# Design review: a minibinder against an ABC transporter ATPase component

The target is the ATPase component of an ABC-type metal ion transport system from Chamaesiphon.

Target sequence: MPDLSLNESPIKVLTSIDINIPQQLHQEPVLAKLIGNYHLVVNFQAAILDRKATGGGWFNLNLEGHPQNIETALTYLQELGVEVFDRGSVPLVFANID

Starting binder sequence: SNPLIDRVRRIFSDGLDRVGEETNATKEELNKLGIQFKQIADAIILQVRIWQAQGKKVSVNITIEIVVDPPKNDFKVIIKAFFKTN

All structures and binding effects here are computed predictions, not experimental measurements.

## The binder's second strand

The first variant puts serine in place of Asp74 and tryptophan in place of Phe83, and is disfavored by the calculation relative to the starting design. Serine removes a like charge near target Asp50 but gives up contact with target Lys52. Tryptophan lies against target Val42, Asn43 and Phe44, without Phe83's backbone hydrogen bond to Asn43. Binder Asn24 also loses its backbone bond to target Arg51. The lost bonds may matter, but neither swap can be blamed alone.

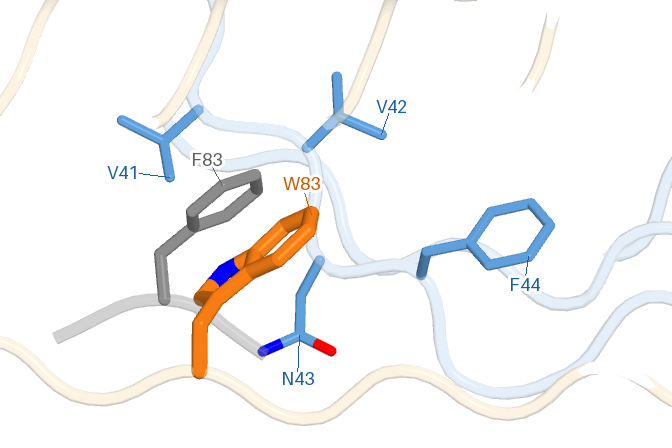
Tryptophan in place of Phe83 near target Val41 to Phe44, with the old side chain gray, the new one orange and target residues blue. Here and below, any dashes link polar atoms that lie close in one sampled model; only those that persist from model to model count as bonds in the text.

With glutamate in place of Asp74, predicted binding is about the same. The longer acid avoids target Asp50 and forms a salt bridge with target Lys52, a pairing that may gain little against competing water. The starting design remains the running best.

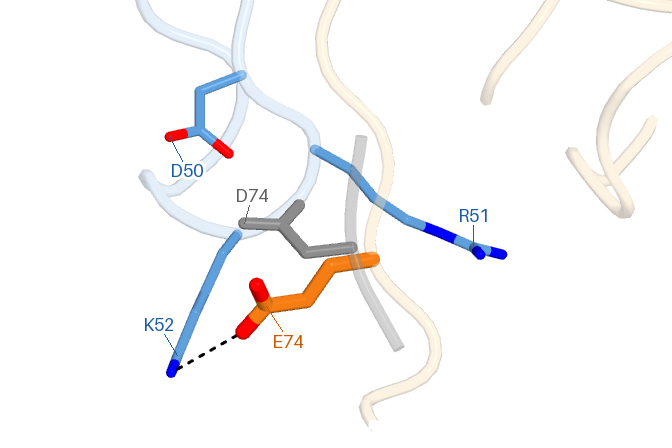
Glutamate in place of Asp74, beside target Asp50, Arg51 and Lys52.

## The binder's second helix and nearby loops

Asparagine in place of binder Ile35 weakens predicted binding. Isoleucine rests against His26 in a target loop, whereas the polar asparagine finds no lasting partner, suggesting that nonpolar cover for this ring helps.

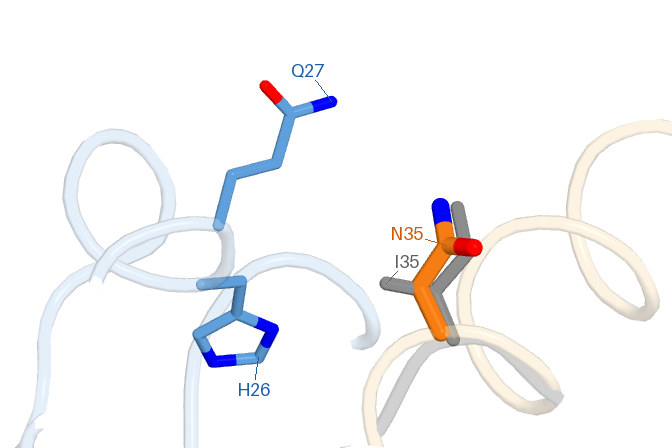
Asparagine in place of binder Ile35, near target His26 and Gln27.

Proline in place of Glu29 is disfavored by the calculation. Glutamate's salt bridge to target Arg51 disappears, as do binder Asn24's hydrogen bonds to that arginine. Proline carries no charge and can distort a helix, so it probably unsettles the whole arrangement around Arg51.

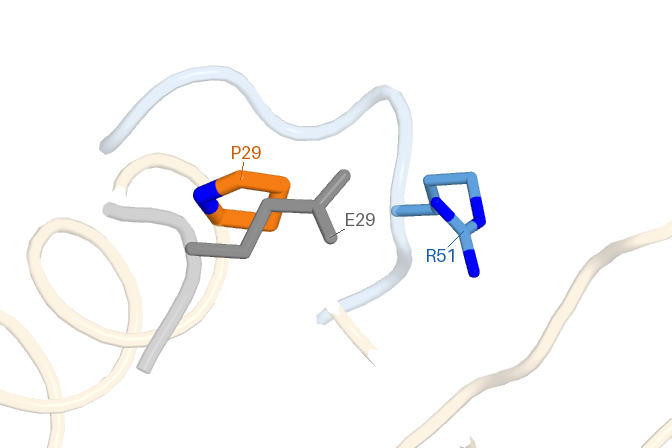
Proline in place of Glu29, with target Arg51.

Aspartate in place of Asn24, together with lysine in place of Gly34, gives stronger predicted binding, and this variant becomes the running best. Loop residue 24 keeps its backbone bond to target Arg51, while its side-chain hydrogen bond becomes a salt bridge. Helix position 34 has no persistent target contact before or after. The new charge pair is a plausible cause, though lysine may also steady the helix better than glycine.

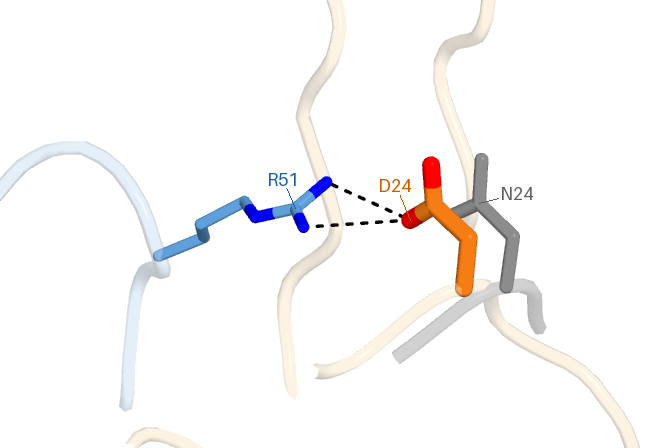
Aspartate in place of Asn24, with target Arg51.

Glutamate in place of Trp51 and glutamine in place of Phe83 leave predicted binding essentially unchanged, and are not kept. The helix loses tryptophan's contact with target Val41, while strand position 83 only grazes the target either way. Binder Glu29 and Lys32 now reach target Thr54, perhaps offsetting losses at target His26, Glu28 and Ala32.

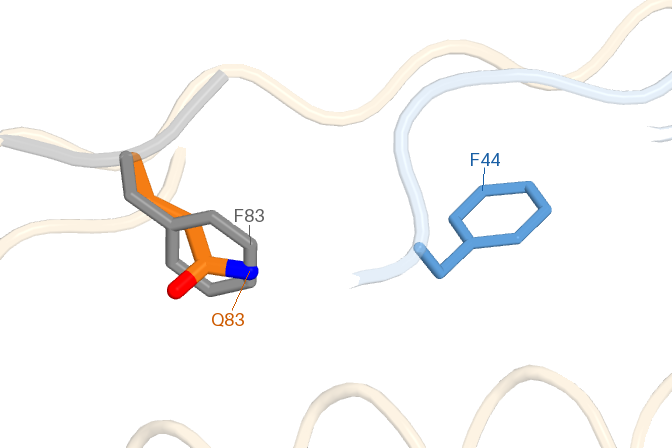
Glutamine in place of Phe83 near target Phe44, with the old binder overlaid on the new pose.

Tyrosine in place of Ile40 plus tryptophan in place of Ala43 is strongly disfavored by the calculation. Originally, Ile40 meets target Phe44 and Phe59, and Ala43 meets target Leu31. The aromatic pair still touches these residues and extends to target Ile21, Ala47 and Leu49, but binder Ile35 leaves target His26. The added bulk probably keeps the helix from seating on this hydrophobic patch as before.

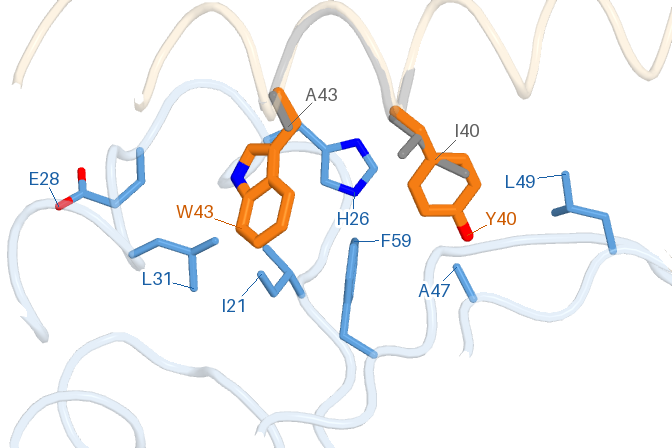
Tyrosine in place of Ile40 and tryptophan in place of Ala43 near target Leu31, Leu49 and Phe59, with the old binder overlaid on the new pose.

Proline in place of Val58 is favored by the calculation and joins the running best. Neither residue at this loop position makes a steady contact with the target, although binder Phe82 regains an earlier contact with target Gln45. The contacts explain little; proline may stiffen the loop in a useful shape.

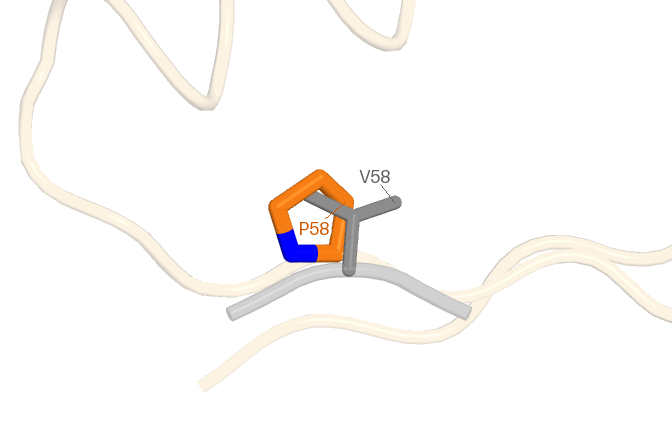
Proline in place of Val58, with no target residue close enough to draw.

With valine in place of Glu29 and isoleucine in place of Ala43, predicted binding is much weaker. Valine cannot form the salt bridge to target Arg51, and binder Asp24 loses its backbone bond there. Isoleucine keeps alanine's contact with target Leu31 and adds target Phe44. Lost charge pairing, crowding at position 43, or both could be responsible.

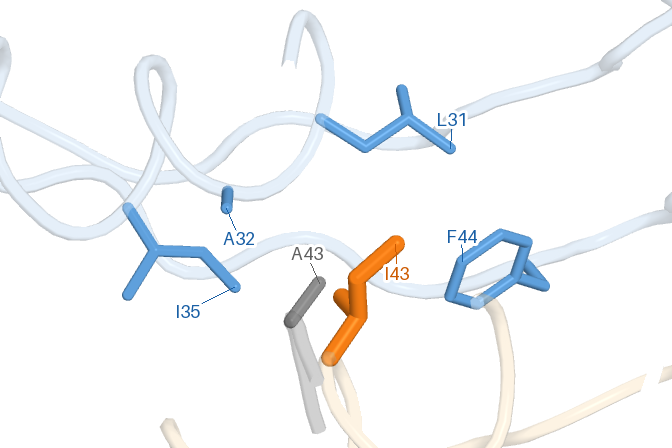
Isoleucine in place of Ala43, among target Leu31, Ala32, Ile35 and Phe44.

## The paired strands and the target's Arg51 loop

The calculation strongly disfavors leucine in place of Ala25 combined with tyrosine in place of Lys80. Both original residues only brush the target; now leucine reaches target Leu49 and tyrosine lies against target Gln45. Binder Gln36 and Phe37 shift from target Leu49 to Ile48, and binder Phe75 loses its backbone pairing with target Arg51. This suggests that the new contacts come at the cost of displacing the interface.

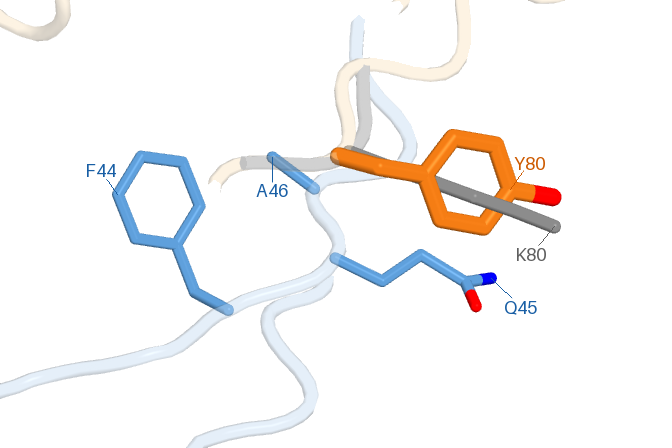
Tyrosine in place of Lys80, beside target Phe44, Gln45 and Ala46.

Arginine in place of Lys72 and tyrosine in place of Asp74 make no appreciable difference to predicted binding. Position 72 loses its backbone hydrogen bond to target Lys52. Tyrosine leaves that lysine too, but sits against target Asp50 without charge repulsion, so the effects may cancel. Neither swap is retained.

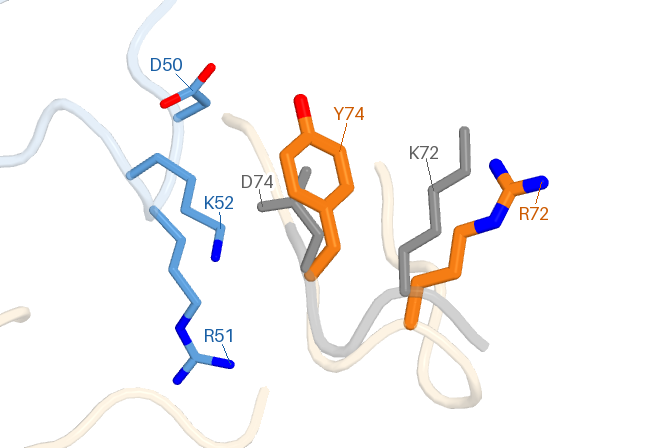
Arginine in place of Lys72 and tyrosine in place of Asp74, near target Asp50, Arg51 and Lys52.

Tyrosines in place of Glu29 and Lys32 make predicted binding weaker. These helix positions trade the salt bridge to target Arg51 and a contact with target Gln23 for packing around target Ala53 and hydrogen bonds to the target backbone at Leu49, Gly56 and Gly57. Meanwhile, binder Asp24, Gln36 and Gln39 lose hydrogen bonds. The rings apparently cannot make up for the polar network they disturb.

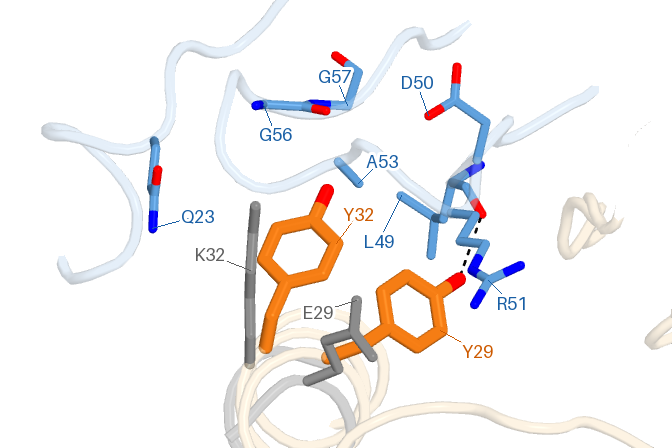
Tyrosines in place of Glu29 and Lys32, near target Gln23, Leu49, Arg51, Ala53 and Gly56.

Predicted binding holds level with valine in place of Ala25 and alanine in place of Lys72, so the running best stands. Valine, like alanine, only skims target Arg51. The bond from position 72 to target Lys52 survives, since it uses the binder's backbone.

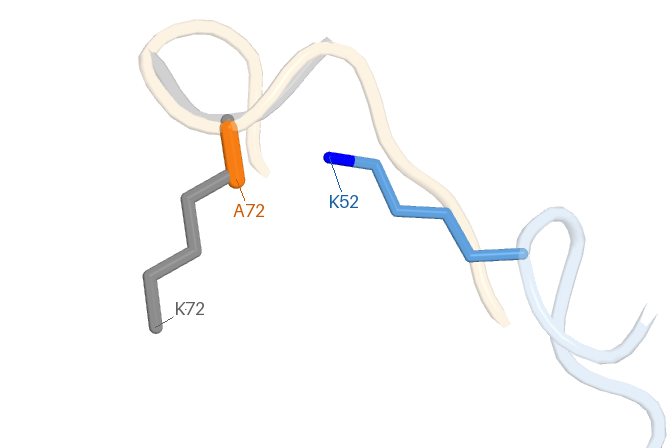
Alanine in place of Lys72, with target Lys52.

A variant with tyrosine in place of Lys80 and leucine in place of Phe82 has much weaker predicted binding. Tyrosine turns a glancing contact with target Ala46 into a firm one. Where phenylalanine covers target Asn43 and Gln45, leucine scarcely reaches Asn43. Losing the flat ring may be costly, but Tyr80 is also suspect, since both variants carrying it fare badly.

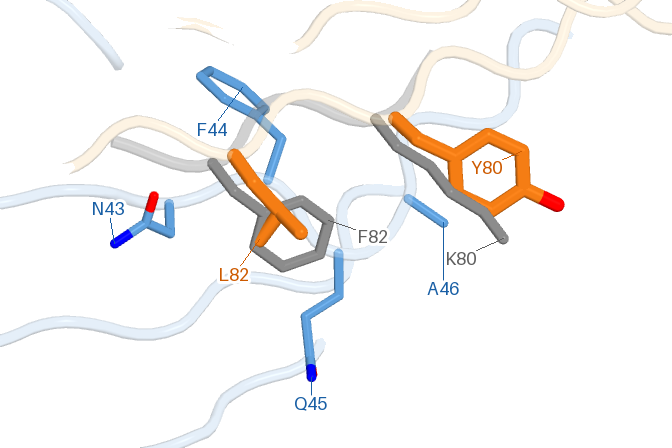
Tyrosine in place of Lys80 and leucine in place of Phe82, along target Asn43 to Ala46.

Valine in place of Asn73 is neither favored nor disfavored, and is not carried forward. A backbone hydrogen bond to target Arg51 replaces the side-chain one, so the amide seems dispensable.

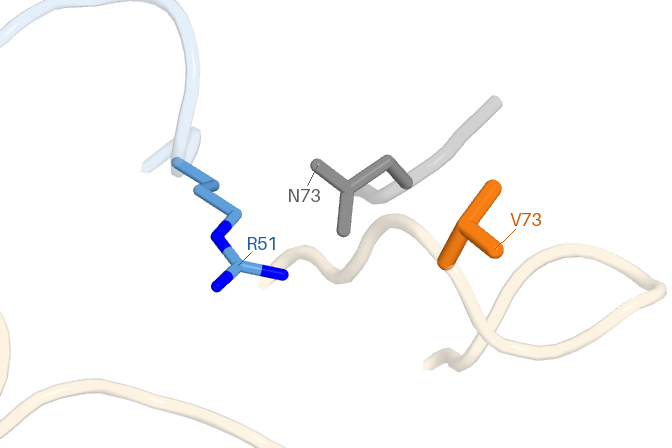
Valine in place of Asn73, with target Arg51.

Tryptophan in place of Lys72 leaves predicted binding about where it is, and the running best is unchanged. The backbone bond to target Lys52 persists and the ring gains no contact, consistent with this side chain mattering little.

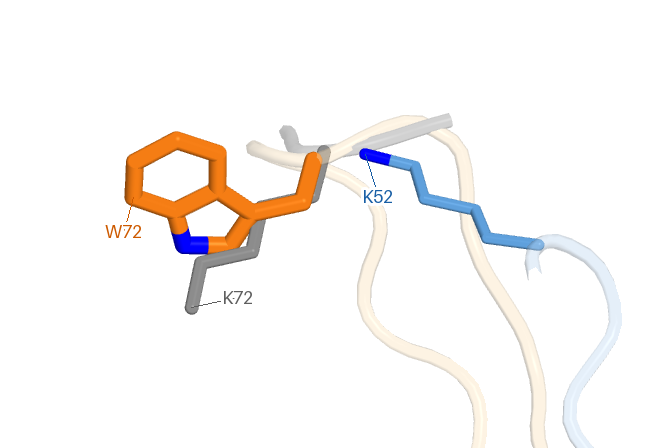
Tryptophan in place of Lys72, with target Lys52.

Leucine in place of Lys32 with glutamate in place of Val77 is heavily disfavored by the calculation. In the running best, Lys32 touches target Gln23 and Val77 pairs backbones with target Leu49. The variant cannot be placed reliably on the target, so its contacts are unknown. A charge at this nonpolar strand position may disrupt the pairing or the fold, but the swaps are not tested separately.

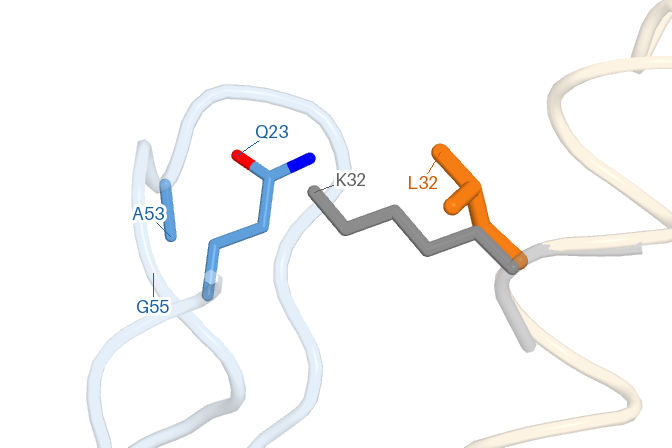
Leucine in place of Lys32 near target Gln23, Ala53 and Gly55, with the variant overlaid on the earlier design's pose.

## The whole interface

The best design overall carries aspartate in place of Asn24, lysine in place of Gly34 and proline in place of Val58. Its predicted binding is stronger than the starting design's, and its interface is modelled with confidence.

Final binder sequence: SNPLIDRVRRIFSDGLDRVGEETDATKEELNKLKIQFKQIADAIILQVRIWQAQGKKPSVNITIEIVVDPPKNDFKVIIKAFFKTN

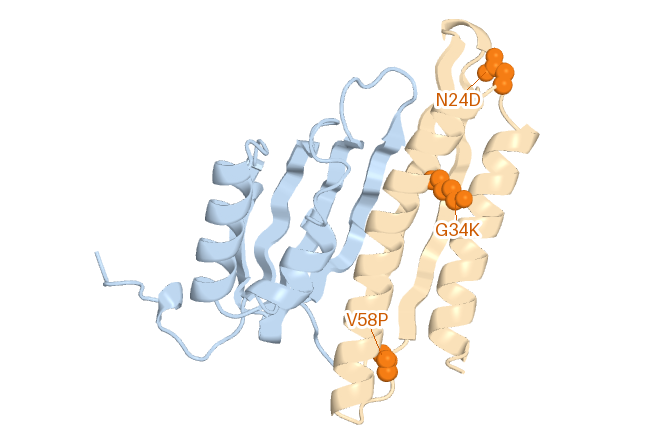
The final complex, with the target pale blue, the binder pale orange and side chains that differ from the start as orange spheres.

The predictions favor a binder that pairs a strand with the target and lays a helix beside it. Binder Phe75, Val77, Ile79 and Ala81 bond to the backbone of target Arg51, Leu49, Ala47 and Phe44, respectively, with aromatic Phe82 covering target Asn43 and Gln45. On the helix, nonpolar Leu33 and Phe37 cover target Leu49, while medium-sized Ile40 and small Ala43 fit the patch formed by target Leu31, Phe44 and Phe59. A nonpolar side chain is preferred at binder position 35.

Around target Arg51, the predictions favor acids at binder positions 24 and 29. Away from the interface, they favor proline at 58, and Lys34 is worth keeping with Asp24. Binder positions 72 to 74 accept several side chains without predicted gain.

The swaps to avoid are those that remove binder Glu29 and, on the evidence of paired swaps only, those that enlarge positions 40 and 43, put a charge at 77, place tyrosine at 80 or remove the ring at 82. Extra packing tends to be disfavored when it costs strand pairing or the salt bridges to target Arg51.